Fitting a minibinder to a DNA specificity domain

A site made largely of loops poses an awkward chemical problem: exposed backbone, charges of both signs and scattered nonpolar groups lie side by side, and a helical binder must meet them all from a fairly rigid frame. Here that site belongs to the DNA specificity domain of a restriction modification system from Limosilactobacillus reuteri, and the binder has 71 residues. All the complexes are computer models, and the binding outcomes drawn from them are predictions rather than measurements.

Target sequence: MIYKYLGDIAEIKGGKRMPKGTRLQQEKNQHPYLRITDYDGKSFDRNSIRYVPDEVFEKISNYTVTEGDIFLSIVGTIGIATTIDKEYDNANLTENAVKIIPDESVNSKYILYFLQSMLGQRQMNELSVGSTQKKLPIKNIKKIKILLPNLEIQNKVVSNLQILDKKIALNNQINDNLDALLTNIFKKYMINDGFEKSNLTQIANYKNGLAMQKYRPNSNEESLPVLKIKELNQGNTDDSSDRCSANLDNSVIVNTGDIIFSWSGTLLVKNWTGDKAGLNQHLFKVTSNKYPAWFIYEWTKYHLLRFQAIAAGKATTMGHIKRSDLKSSLVYIPSQLFLAKMDSQLAPIYSQRLNLIKENQQLSKLKQTLLKKYF

Starting binder: MSKLEQLMKDVFGDKWEESLPSVKFFADEVNVTLDEGVLLYALYKENGGYLDPKDVNKAREEAYEYYKEKQ

Here is the predicted structure of the unmutated complex.
Amino acid sequence: MIYKYLGDIAEIKGGKRMPKGTRLQQEKNQHPYLRITDYDGKSFDRNSIRYVPDEVFEKISNYTVTEGDIFLSIVGTIGIATTIDKEYDNANLTENAVKIIPDESVNSKYILYFLQSMLGQRQMNELSVGSTQKKLPIKNIKKIKILLPNLEIQNKVVSNLQILDKKIALNNQINDNLDALLTNIFKKYMINDGFEKSNLTQIANYKNGLAMQKYRPNSNEESLPVLKIKELNQGNTDDSSDRCSANLDNSVIVNTGDIIFSWSGTLLVKNWTGDKAGLNQHLFKVTSNKYPAWFIYEWTKYHLLRFQAIAAGKATTMGHIKRSDLKSSLVYIPSQLFLAKMDSQLAPIYSQRLNLIKENQQLSKLKQTLLKKYF
Amino acid sequence: MSKLEQLMKDVFGDKWEESLPSVKFFADEVNVTLDEGVLLYALYKENGGYLDPKDVNKAREEAYEYYKEKQ
Repeated sequence: MIYKYLGDIAEIKGGKRMPKGTRLQQEKNQHPYLRITDYDGKSFDRNSIRYVPDEVFEKISNYTVTEGDIFLSIVGTIGIATTIDKEYDNANLTENAVKIIPDESVNSKYILYFLQSMLGQRQMNELSVGSTQKKLPIKNIKKIKILLPNLEIQNKVVSNLQILDKKIALNNQINDNLDALLTNIFKKYMINDGFEKSNLTQIANYKNGLAMQKYRPNSNEESLPVLKIKELNQGNTDDSSDRCSANLDNSVIVNTGDIIFSWSGTLLVKNWTGDKAGLNQHLFKVTSNKYPAWFIYEWTKYHLLRFQAIAAGKATTMGHIKRSDLKSSLVYIPSQLFLAKMDSQLAPIYSQRLNLIKENQQLSKLKQTLLKKYF
Repeated sequence: MSKLEQLMKDVFGDKWEESLPSVKFFADEVNVTLDEGVLLYALYKENGGYLDPKDVNKAREEAYEYYKEKQ
């Protein structure tokens, strides 16, 4: 087992800013320009990509990437690492990132997984310079230390991690399809003005989280990470998440699969995909003692666009809705017999979604265990 | 005027103080710096009251560029 400096096993080259007085164009041509802001956490978003005008390209034509190069951000959000897809072969690269070109004897995806690992991210943070405007200079990227086994072992490590990533991605795609199916069946049969009229507050409890800065753990107390908008968007808590007392009432503790409704800031309704957490004040935990989870989930989602419009109308403050907006939100309640019939069809779809969320949680934990083992 | 206050004024204009509570909200809820929160709140408003996860990265890059140009 031999540690190597990244600079000894790869070329590391910077990108180039647009020439002074020029700008990127929206009109597609053969010269895409890759920016950090175009990366959505999974891939470069085709709809946000801009292009180098043909008359400008020759001035920066040497600052391109090739399919399989590793993109690494070095300012702003430092440490975003991804490979360049075939679609962006020969694209120009922003000055705010570098490309990493591993030697032929090195599996590039092995390097990618290392950079994405906790150890890789810690090294990049430690090697970043500056107090207010942090940057990761190329000379420091070259000093990143990586455990580099022979190529056969590298390939096996990559294969094992890729299998997990592919399964997670497949489960997410299946869940998107199941969610769409659930919603389509719901809209077909449950939106019926012949049913009893009611409102969201009559079918579900919308429980606020707490102002968790007031519930920090004492030095000897067990703690939980806090679920805020950040954690909801990323799908789990992390080491940077705030901490709260674990001794809070169960009504403000959330578990995997719980229905979370963000009612202030960005309005969205999700099943929680992360580990046990304390719920922050700007989120609702949505529950019911009378109605199936799919029922309260779908009715809350049904009103989401209306809630977003209400929130957008707030001219002077953060967009939000009020509890009166929940009370004014029409729902239809079918007969007990019809609800039971629909539950027999929809509950399995909803439950399968939760099963795949829990499977992805286990796959992600396995991936993290393997990353710690391999790196 | 502090560097944060100058950024707030450049982004929100003379009535920038009205935006400070929302900037602090985003900085805390998204776990970004106050400077990054200024740019993030501006993007949130441009999006019609929606926080796109990509905009966190954009706000961080724009904050970096803002202070680089001021040097």

Each step makes one swap in the running best, which is initially the starting binder, and is judged against it.

The first step, E29L in the binder's second helix, ranks far worse. The glutamate lies against target K228 and I229 and hydrogen bonds to N280 and H282, whereas the leucine variant cannot be placed reliably on the target. Leucine has no polar tip, so losing those hydrogen bonds is a likely cause.

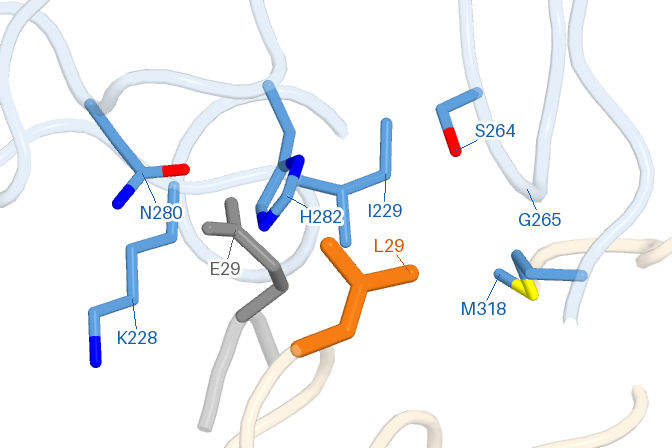
The E29L swap near target K228, I229, N280 and H282, with the old side chain gray, the new one orange and target residues blue. The close-ups each come from a single predicted structure, whose polar contacts are dashed; the text follows the consensus of the predictions, so the two can differ.

E65A, in the fourth helix, is predicted to weaken binding greatly. Binder E65 sits near the like charge of target E95, which might seem worth relieving, but it also hydrogen bonds to target N96. With alanine, no convincing complex forms in the model, suggesting that the glutamate contributes more than the repulsion costs.

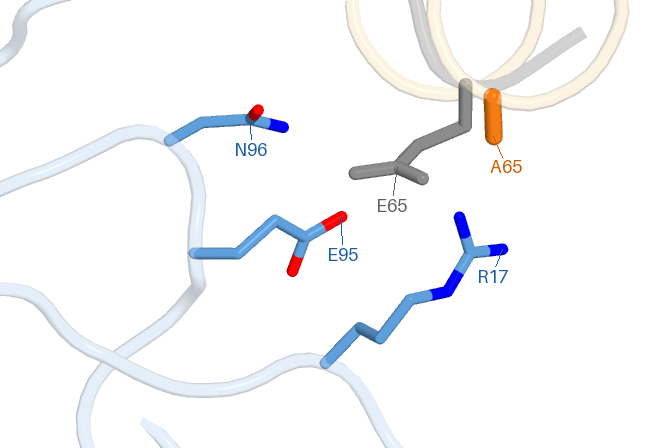
E65A beside target R17, E95 and N96.

With P53I, early in the fourth helix, the modelled interface improves. Proline only grazes target N233, while isoleucine rests against target D40. Elsewhere, binder F25 gains contact with target S264 and binder F26 with target G265, although binder L51 loses its packing against target T266. The larger side chain may help both by reaching the surface and by adjusting how the binder sits. I53 joins the running best.

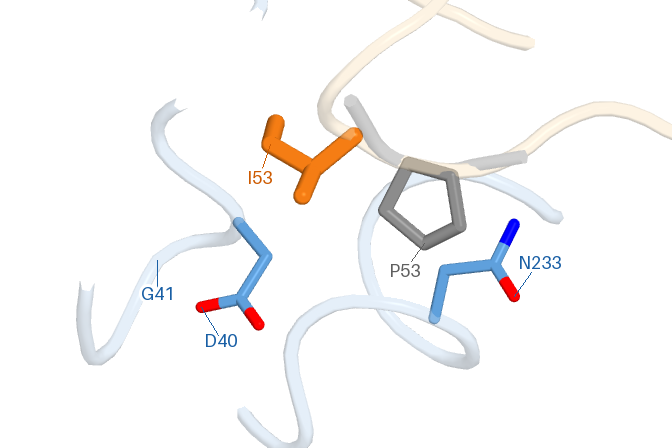
P53I with target D40, G41 and N233.

Farther along that helix, Y64D is predicted to be severely damaging. The tyrosine covers target V75 and Q133, and the aspartate variant has no dependable bound arrangement. A short, charged group is probably a poor substitute for a broad ring over this partly nonpolar patch.

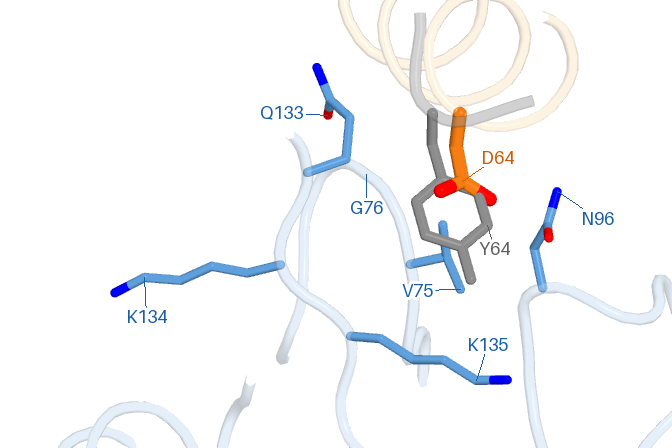
Y64D amid target V75, N96, Q133 and K135.

Swapping F25I in the second helix gives what is expected to be a weaker binder. Phenylalanine nestles among target I229, S264, G265, H282 and M318, but isoleucine retains only M318. Binder D28 and N31 also lose backbone-mediated hydrogen bonds to target K228 and S240, respectively. A new bond from binder Y41 to the backbone of target T317 apparently cannot compensate.

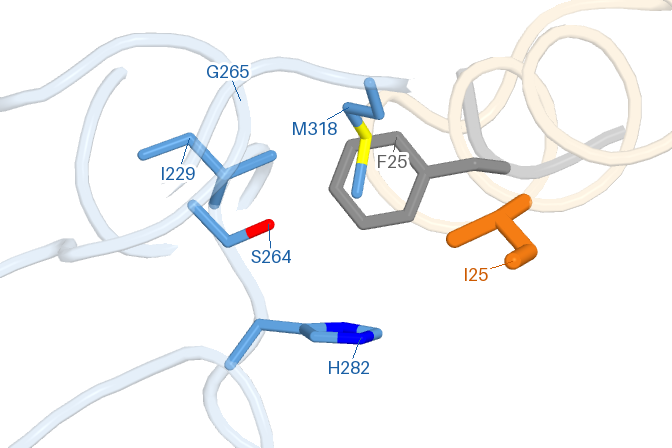
F25I among target I229, S264, G265, H282 and M318.

K54N, in the fourth helix, ranks far below the running best. Lysine stretches along target Y39 and D40 and ends in a salt bridge with D45. Asparagine is shorter and neutral, and the loss of reach, charge or both may explain why the model cannot settle on a placement.

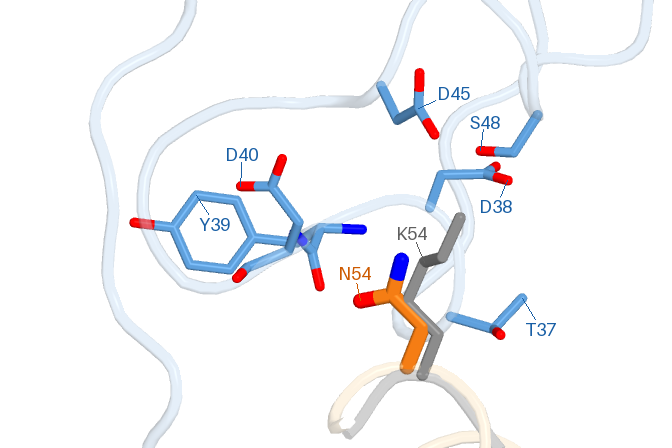
K54N near target T37, Y39, D40 and D45.

Back in the second helix, E29S is predicted to weaken binding sharply. In the running best, the glutamate touches target I229 and H282 and hydrogen bonds to N280 and H282. The serine variant yields no trustworthy complex. Taken with leucine, this suggests that the position needs length as well as polarity.

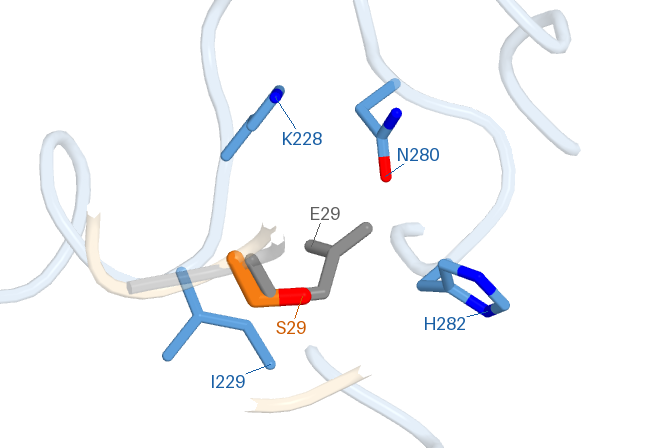
E29S with target K228, I229, N280 and H282.

The modelled interface deteriorates badly with E61D in the fourth helix. Binder E61 leans on target N96 and hydrogen bonds to it, while the variant's position on the target is uncertain. Aspartate keeps the charge but is one methylene shorter, which points to reach as the missing property.

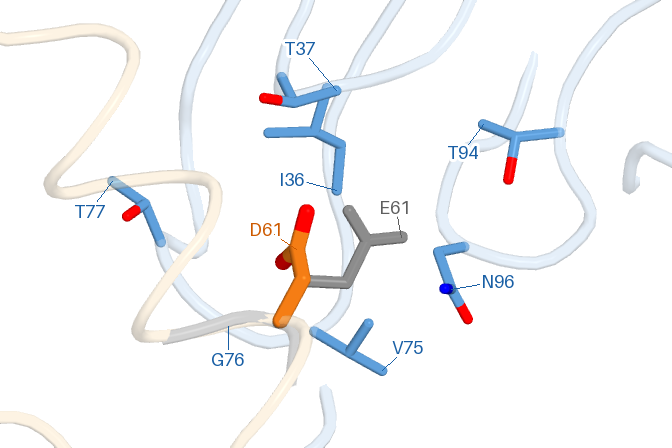
E61D, laid onto the earlier design's pose, near target I36, T77 and N96.

One helical turn earlier, N57D is expected to make a much weaker binder. Asparagine contacts target I36 and hydrogen bonds to T77; with aspartate, no reliable binding mode emerges. The two are nearly the same size, so the likely trouble is the loss of the amide's hydrogen bond donor or the cost of partly burying a charge.

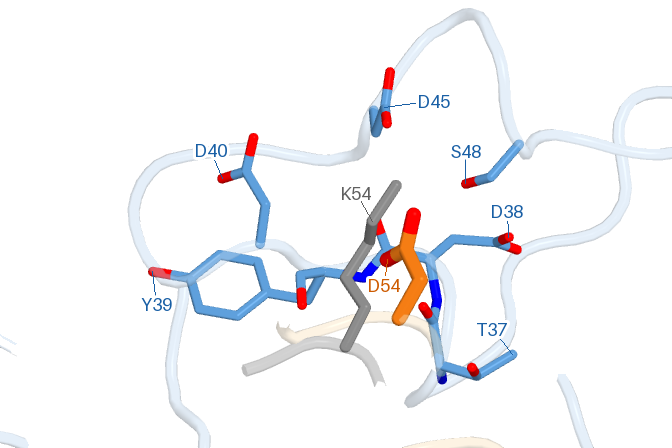
K54D, laid onto the earlier design's pose, near target Y39, D40 and D45.

Before that swap in the order of steps comes K54D, also in the fourth helix, which ranks far worse than the same running best. It replaces the lysine's salt bridge partner for target D45 with a like charge, close to target D40 as well, and the complex is again poorly defined. Repulsion is plausible, but neutral asparagine also fares badly, so losing the long, positive side chain may be enough.

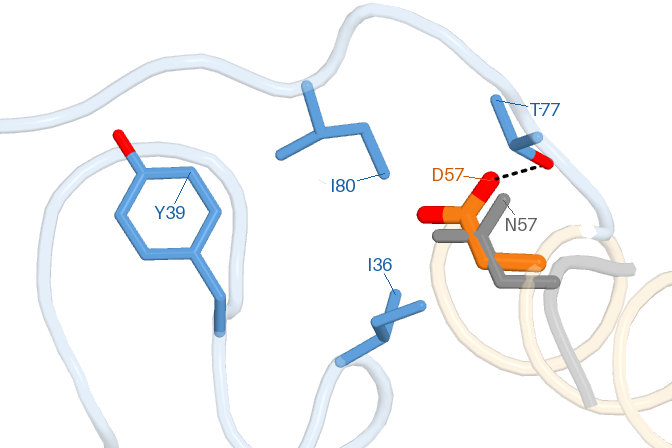
N57D beside target I36, Y39, T77 and I80.

F25L, in the second helix, is predicted to be damaging. Leucine keeps target H282 and M318 but gives up I229, S264 and G265. Binder F26 and Y44 lose packing too, and binder E29 loses its backbone hydrogen bond with target K230. Since neither leucine nor isoleucine matches phenylalanine, the breadth of the ring seems to matter beyond its hydrophobicity.

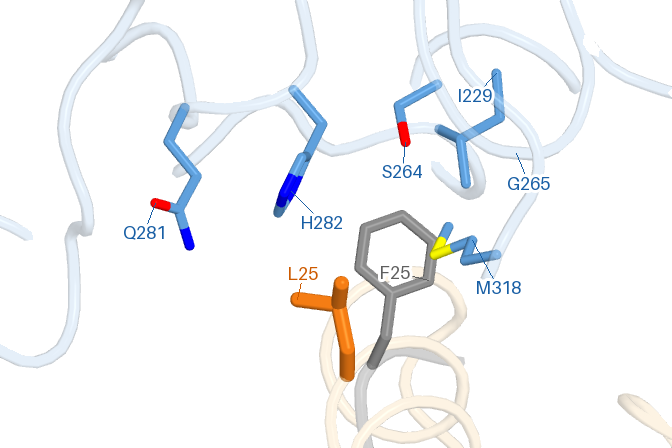
F25L among target I229, S264, G265, H282 and M318.

At the end of the second helix, V30Y is predicted to strengthen binding. Valine scarcely reaches target K230, whereas tyrosine lies against I229 and K230 and hydrogen bonds to T266. Binder Y41 gains contact with target T317, and the backbone of binder L51 bonds to target N233, while binder E29 and N31 lose contacts with target K230. A ring with a polar tip appears to suit this mixed surface, and Y30 is carried forward alongside I53.

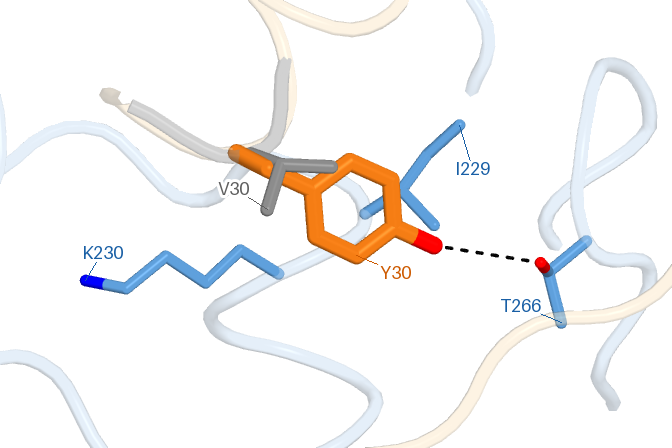
V30Y with target I229, K230 and T266.

Y64K, in the fourth helix, ranks worse. Lysine still meets target Q133 but loses V75, and contacts shift along the helix, with binder I53, K54 and N57 no longer packing against target D40, Y39 and T77, respectively. Its long carbon chain may replace part of the ring's surface, which would fit a milder setback than with aspartate.

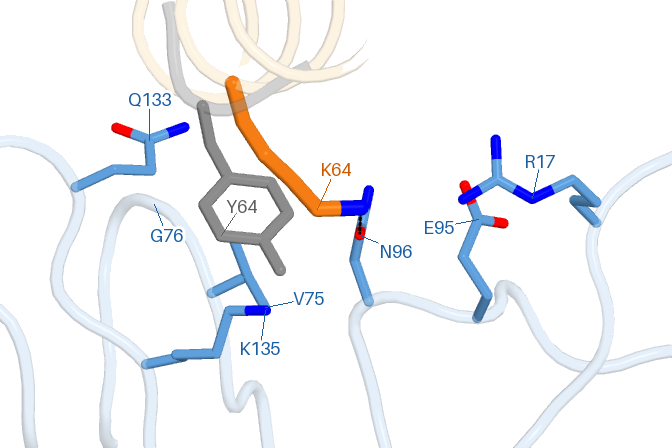
Y64K near target V75, E95, N96 and Q133.

In the second helix, E29Q is predicted to be advantageous. Glutamine preserves the glutamate's packing against target I229 and H282 and its hydrogen bonds to N280 and the I229 backbone, and the backbone bond with target K230 returns. Unlike leucine or serine, it retains both length and a polar end, so the negative charge appears dispensable. Q29 is kept.

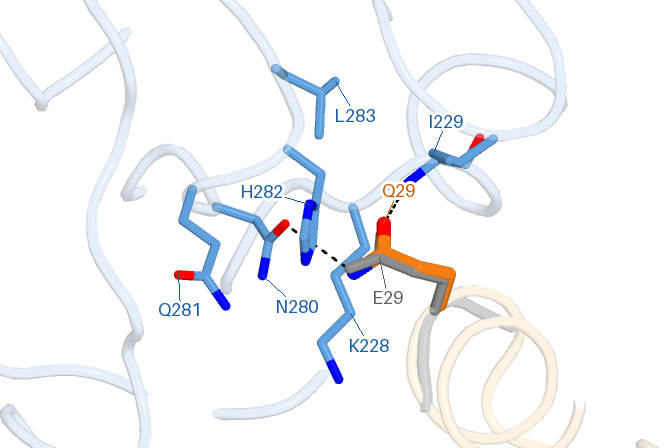
E29Q beside target K228, I229, N280 and H282.

The best design overall combines P53I, V30Y and E29Q. It ranks far better than the start, and its interface is predicted with confidence.

Final binder: MSKLEQLMKDVFGDKWEESLPSVKFFADQYNVTLDEGVLLYALYKENGGYLDIKDVNKAREEAYEYYKEKQ

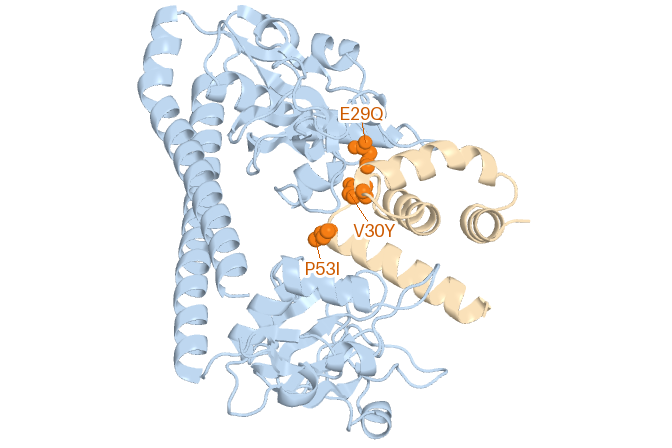
The whole final complex, with the target pale blue, the binder pale orange and the side chains that differ from the start as orange spheres.

The predictions favor an interface carried mainly by the binder's second and fourth helices. On the second, they favor a broad aromatic ring at 25, a long polar side chain at 29, with glutamine the best of those tried, and a tyrosine at 30 that both packs and reaches target T266. On the fourth, they favor isoleucine over proline at 53, lysine at 54 facing target D45, a neutral amide at 57 beside target T77, glutamates at 61 and 65 that reach target N96, and an aromatic ring at 64 over target V75 and Q133. The changes to avoid, by these predictions, are shortening or removing the polar groups that span the interface, placing aspartate at 54, 57 or 64, and trading the rings at 25 and 64 for nonaromatic side chains.